User: The surface this minibinder covers on pseudoazurin from Rhodobacterales is mostly loops, with a few helical residues. How do substitutions in the 64-residue binder affect that interface?

Target: MKHLSKRGFLATGMAGLAALFASGPARASGDEHVVEMLNKSPDGNERQVFHPPVLKVAPGDTVRFAATDRGHNSASNSDMMPEGAEEWTGKINEEVEITFDVPGVYGYHCVPHRSAGMVGLILVGDVTEDQLAAAEGARQRGKARQRYEAYFEEARALS

Starting binder: DLAKKLFEKFKKKFPDLTPEDYEMFKLFFKETDDLSDNWEEYEENAEDLYDDLTEYFEKIKKQQ

Folding the sequences together gives this model.
Amino acid sequence: MKHLSKRGFLATGMAGLAALFASGPARASGDEHVVEMLNKSPDGNERQVFHPPVLKVAPGDTVRFAATDRGHNSASNSDMMPEGAEEWTGKINEEVEITFDVPGVYGYHCVPHRSAGMVGLILVGDVTEDQLAAAEGARQRGKARQRYEAYFEEARALS
Amino acid sequence: DLAKKLFEKFKKKFPDLTPEDYEMFKLFFKETDDLSDNWEEYEENAEDLYDDLTEYFEKIKKQQ
Repeated sequence: MKHLSKRGFLATGMAGLAALFASGPARASGDEHVVEMLNKSPDGNERQVFHPPVLKVAPGDTVRFAATDRGHNSASNSDMMPEGAEEWTGKINEEVEITFDVPGVYGYHCVPHRSAGMVGLILVGDVTEDQLAAAEGARQRGKARQRYEAYFEEARALS
Repeated sequence: DLAKKLFEKFKKKFPDLTPEDYEMFKLFFKETDDLSDNWEEYEENAEDLYDDLTEYFEKIKKQQ
């Protein structure tokens, strides 16, 4: 009763925090972004992509992984996250929404298509070269290696 | 079905696959559309795919 009801009400009280959103909580302090999960890149040249594959956001912003095409999910790369960040794993076809509070470099992937190169980067806040290099040092699967090479180049240009 | 065809090809490449591994493949690929265009990548990276599938189901189970 007490803990489950209060924790459940605290989750509903997060809805109460949402009722405070007019006073400047996450909605007022953060933007919403969309990353599409696609069978083919918009220019048609790549298969199994997140779009955009590199995204810079501010701390407090939310990213929605849109199930534009079926057969995809979004899951965080455990070895490419800042300390203290919460991991996520969406179900196939699930549109997860992630609010990014911990600054740093985040890698993520589509589980069925990771070795096909379906991976991405989210930069939260002003990331450093040390953070980029640490994330870039993680082992990659199959075609993800070449895609991350391009994505880290793009990430450095945004930093 | 694609899950069965993929598992049978993996079994030829990785003879230590078990019936429990097949059930995992069935559950995973039943939920995803047409993975046939990734056939070569699955064959070349089968151990990583197996590890990623195992981790996925463990994490999804914990979410329940």

Advisor: The structures, and every verdict on whether binding rises, falls or holds, are computed rather than measured. Initially, binder F28 rests on target V111 and P112, binder Y56 lies against target T89, K91 and V111, and binder D52 forms salt bridges with target R114 and R141. Each mutant is compared with the reference, the best design so far.

User: Assume N45M is introduced. Is binding predicted to drop?

Advisor: No, it's predicted to stay about level, so the reference stands. Methionine gives up asparagine's hydrogen bond to the target's G142 backbone and only grazes S115. The binder shifts, bringing its L27 onto target P112 and its E31 into a salt bridge with target R47, which may compensate.

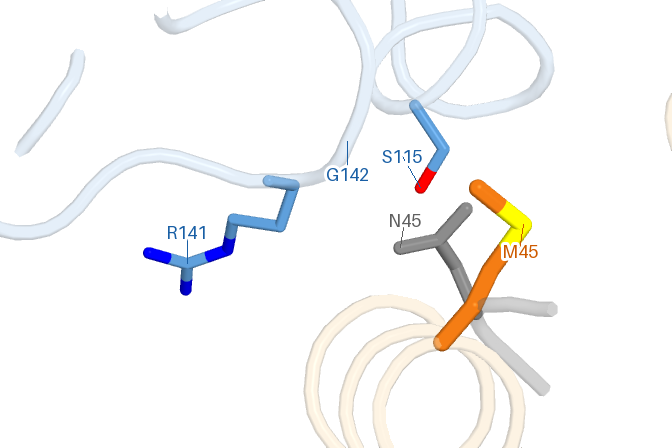
N45M is shown with the old side chain gray, the new one orange, and target S115, R141 and G142 blue. Only one of the repeated predictions is pictured each time, with dashes for its possible hydrogen bonds; the description keeps to bonds found in a majority of the models.

User: Tell me whether the Y56I mutant gains or loses affinity.

Advisor: It loses a great deal of predicted affinity and is set aside. Besides packing, tyrosine hydrogen-bonds to the target's I92 backbone. Isoleucine is shorter and has no hydroxyl, a plausible cause, though the mutant cannot be placed reliably on the target.

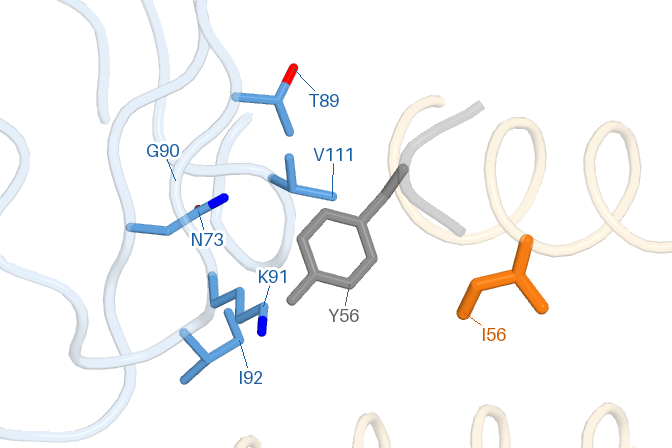
Y56I is laid onto the earlier pose, beside target T89, K91, I92 and V111.

User: If E31W and D52Q were the only differences from the reference, would binding remain the same?

Advisor: Yes, predicted binding is about the same, and neither is kept. In a shifted pose, tryptophan covers target Q48, H113 and A116, whereas glutamate makes little contact. Glutamine loses the salt bridges to target R114 and R141, so a gain and a loss may cancel.

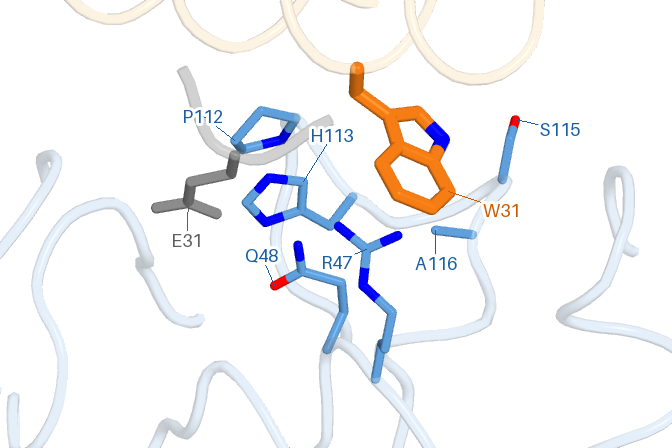
E31W appears near target Q48, H113 and A116, with the old binder laid onto the new pose.

User: Suppose F28H is made. Is binding predicted to fall?

Advisor: No, it's predicted to rise, and this becomes the reference. Histidine leaves target V111 but stays on P112 and hydrogen-bonds to its backbone, which phenylalanine's ring cannot do. That bond may help, although the pose also moves and binder E55 gains a hydrogen bond to target S78.

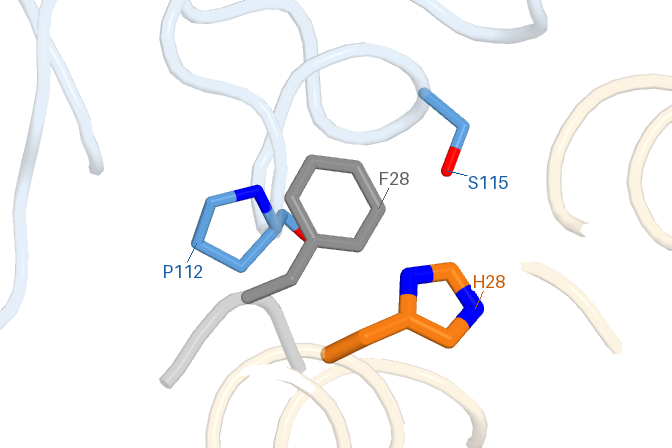
F28H appears beside target P112 and S115, with the old binder laid onto the new pose.

User: Does D52W gain or lose affinity?

Advisor: It loses heavily in the prediction and is dropped. Tryptophan lies against target R114 and S115, but the aspartate's salt bridges disappear, as does binder N45's hydrogen bond to target G142. Bulk seems a poor substitute for charge beside these arginines.

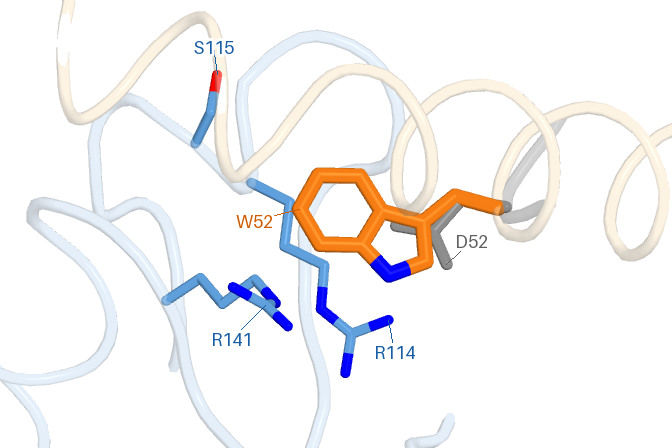
D52W is shown with target R114, S115 and R141.

User: With only Y56R and Q63H changed, would binding remain the same?

Advisor: No, it's expected to decrease sharply, so both are discarded. In the reference, binder Y56 rests on target T89 and V111, and binder Q63 hydrogen-bonds to the T89 backbone. The mutant has no trustworthy pose, and the two effects cannot be separated.

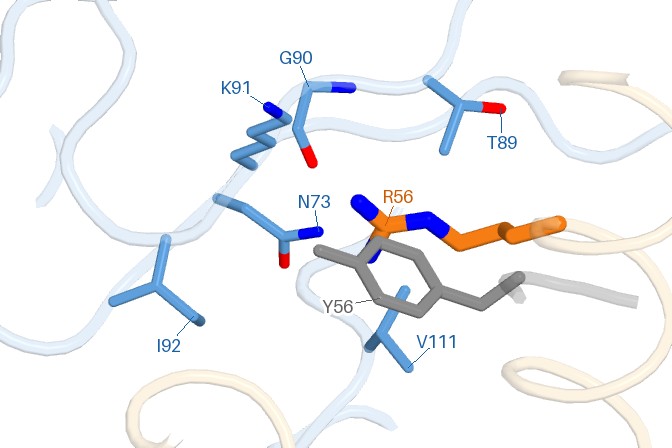
Y56R is laid onto the earlier pose, near target T89, I92 and V111.

User: Assume D52N, I60V and Q63L come together. Is binding predicted to drop?

Advisor: Yes, it's predicted to drop steeply, and the reference stays. Asparagine loses the salt bridges to target R114 and R141, valine scarcely reaches target T89 and K91, and leucine cannot hydrogen-bond to the T89 backbone. The pose shifts too, and any of these losses along the binder's third helix could contribute.

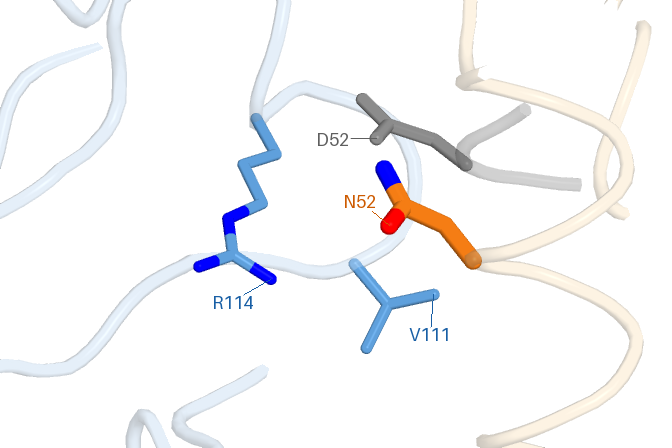
D52N appears near target V111 and R114, with the old binder laid onto the new pose.

User: Tell me whether E41S gains or loses affinity.

Advisor: Neither; computed affinity is essentially unchanged, and E41 stays. Glutamate touches target G142, while serine makes no lasting contact, suggesting that this contact matters little.

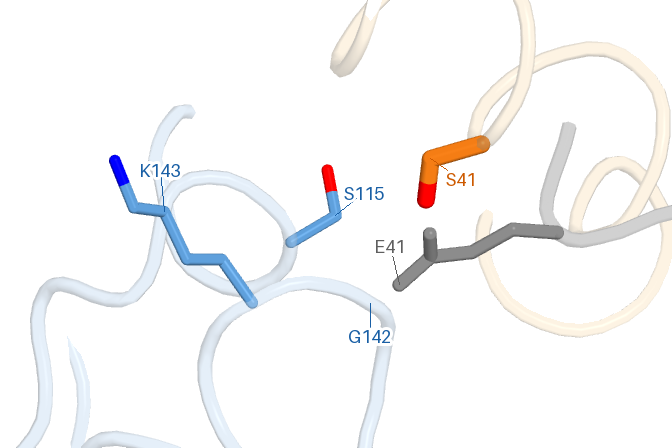
E41S is shown with target S115, G142 and K143.

User: If H28F, W39E and T54V were the only differences, would binding hold steady?

Advisor: No, it's predicted to increase greatly, and all three carry forward. The restored phenylalanine trades histidine's hydrogen bond for packing on target I92 as well as P112. As the binder repositions, its L35 forms a backbone hydrogen bond to target K143 and its L49 meets target P112, while its M24 loses contact. Binder positions 39 and 54 have no steady target contact before or after, so contacts don't explain their role. No single substitution can take the credit.

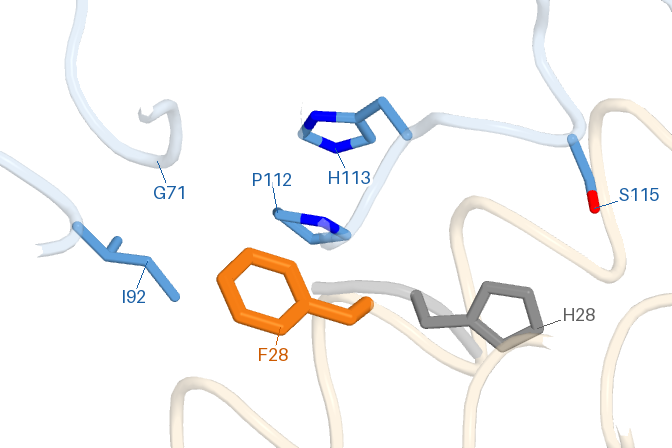
H28F is shown among target G71, I92, P112 and H113.

User: Suppose L35T, N45Y and I60N are introduced. Is binding predicted to weaken?

Advisor: No, it's predicted to stay roughly level, and none is adopted. Threonine only brushes target A116 and K143, and asparagine loosens the contact with target K91. Tyrosine extends position 45's packing from target S115 to G142, perhaps offsetting those losses.

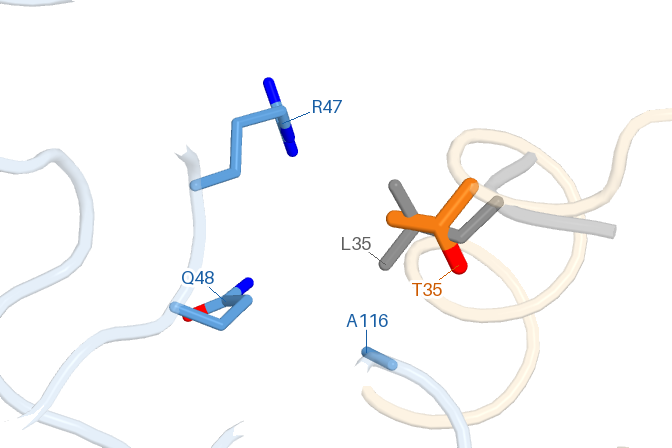
L35T is shown with target R47, Q48 and A116.

User: Does the mutant with K30E and L35Y gain or lose affinity?

Advisor: It gains predicted affinity and becomes the reference. Tyrosine, on the binder's second helix, spreads across target S115, A116 and K143, replacing leucine's A116 contact and backbone bond to K143. The broad ring may suit this patch. Binder position 30 makes no steady contact either way, but its charge reversal could also contribute.

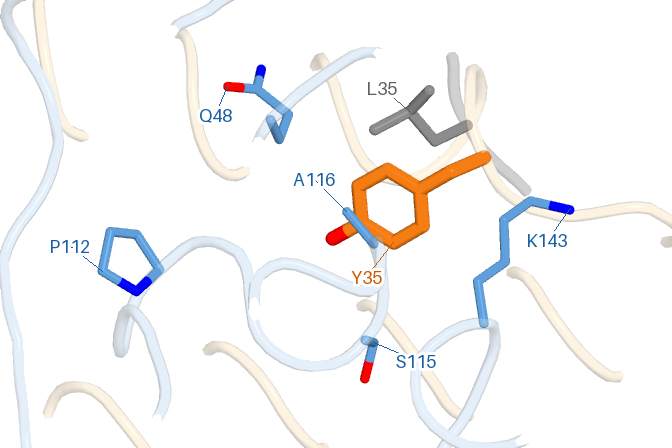
L35Y is shown against target S115, A116 and K143.

User: Would binding remain the same with just E20L, D52T and Y56F?

Advisor: No, modelled binding decreases, so the reference holds. Leucine loses a salt bridge to target R70. Threonine touches target V111 but has only a hydrogen bond to R141 in place of a salt bridge. Phenylalanine keeps most of tyrosine's packing without the bond to the target's I92 backbone. Each weakens a polar interaction, and their shares are unknown.

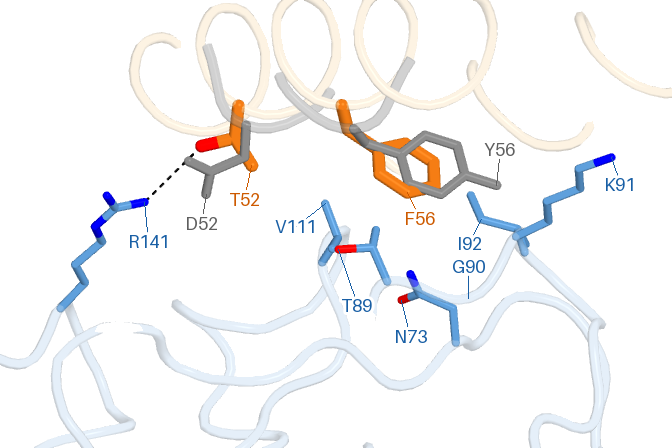
Y56F and D52T are shown with target T89, K91, I92, V111 and R141.

User: Assume Y35L is made alone. Is binding predicted to drop?

Advisor: Yes, it's predicted to drop, and tyrosine stays. Leucine still meets target S115 and A116 but no longer K143. Because binder E30 remains, this comparison isolates a benefit from tyrosine, probably its longer reach.

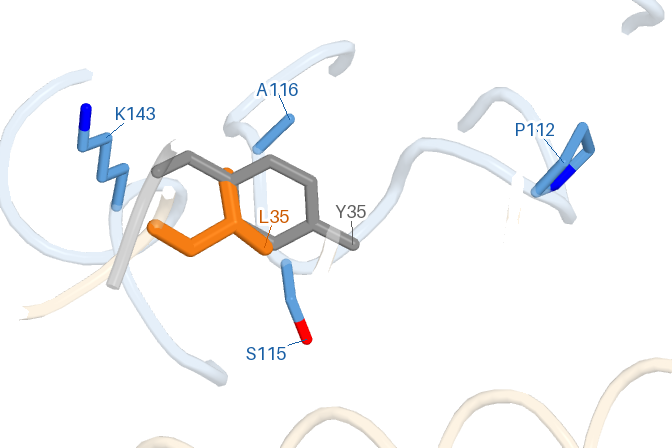
Y35L is shown beside target S115, A116 and K143.

User: Tell me whether the E31K mutant gains or loses affinity.

Advisor: It loses much of its predicted affinity and is not kept. Glutamate hydrogen-bonds to target H113, whereas lysine finds no stable partner. Losing that acceptor probably hurts, and positive charge may be unwelcome on a surface bordered by arginines and lysines.

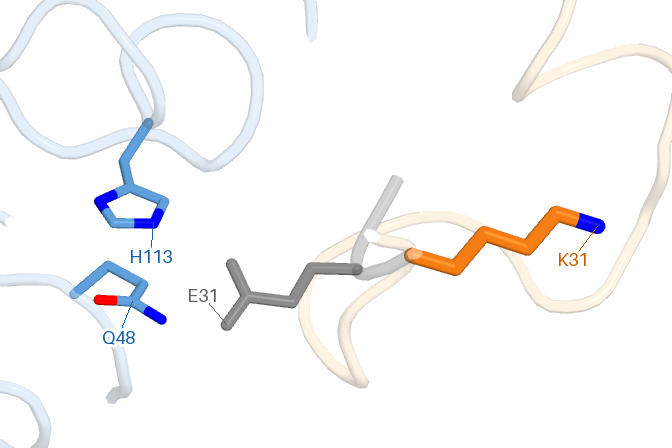
E31K is shown with target Q48 and H113.

User: If L49W were the only difference, would binding remain the same?

Advisor: No, it's expected to decrease greatly, so leucine stays. Tryptophan keeps the contact with target P112 and even adds a hydrogen bond to its backbone. However, binder F25 comes off target I92, and binder Y35 off target S115, suggesting that the larger ring disturbs the fit elsewhere.

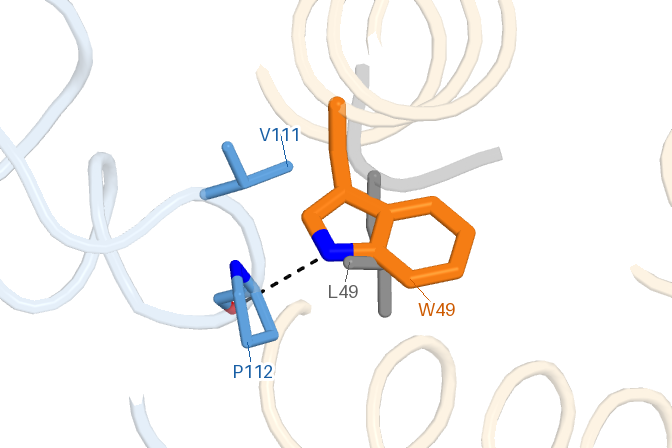
L49W is shown beside target V111 and P112.

User: Suppose F28Y is introduced. Is binding predicted to fall?

Advisor: No, it's predicted to stay about level, and phenylalanine is retained. Both rings sit on target G71, P112 and H113. Tyrosine adds a hydrogen bond to the G71 backbone but loses contact with target I92, apparently an even trade.

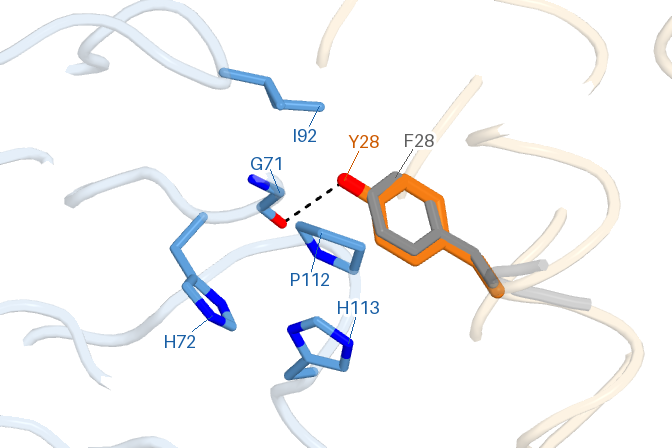
F28Y is shown among target G71, I92, P112 and H113.

User: Does combining Y35V and K59H gain or lose affinity?

Advisor: It brings a large predicted loss, and neither is kept. Valine still touches target S115, A116 and K143, and histidine, like lysine, touches target T89, so those contacts don't explain it. The pose shifts, pulling binder F25 off target I92 and binder F28 off target G71 and H113, which may account for the loss.

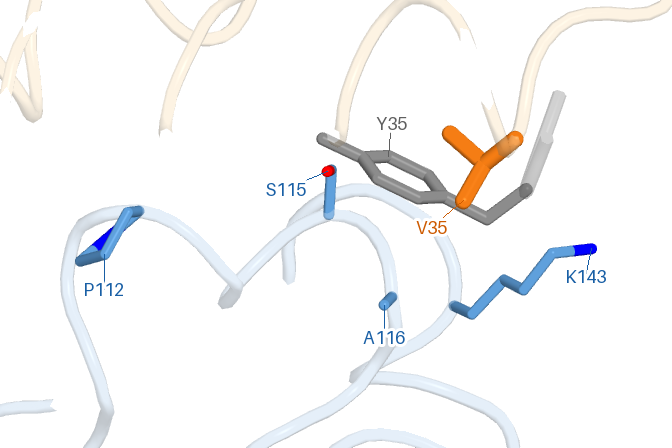
Y35V is shown with target S115, A116 and K143.

User: Which design is best overall, and what does this target want from a binder?

Advisor: The best carries K30E, L35Y, W39E and T54V, and is predicted to bind far better than the start, with a confidently modelled interface.

Final binder: DLAKKLFEKFKKKFPDLTPEDYEMFKLFFEETDDYSDNEEEYEENAEDLYDDLVEYFEKIKKQQ

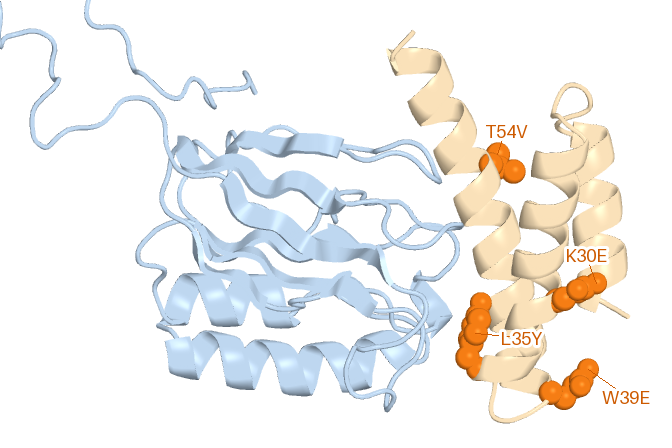
The final complex shows the target in pale blue and the binder in pale orange, with side chains that differ from the start as orange spheres.

The predictions favor rings at three binder positions. Y56 covers target T89, K91 and V111 while hydrogen-bonding to the I92 backbone, and Y35 spans target S115, A116 and K143. Position 28, over target P112, is more permissive: tyrosine matches phenylalanine, and histidine beats it in the starting background.

Around these rings, they favor acidic side chains, with binder E31 facing target H113 and binder D52 facing target R141, plus a moderately sized hydrophobic residue, leucine, at binder position 49. Binder E39 and V54 are worth keeping, though their individual roles are unresolved, while positions 41 and 45 tolerate the changes tried. The predictions argue against lysine at 31, tryptophan at 49 or 52, and smaller aliphatic side chains in place of the tyrosines at 35 and 56.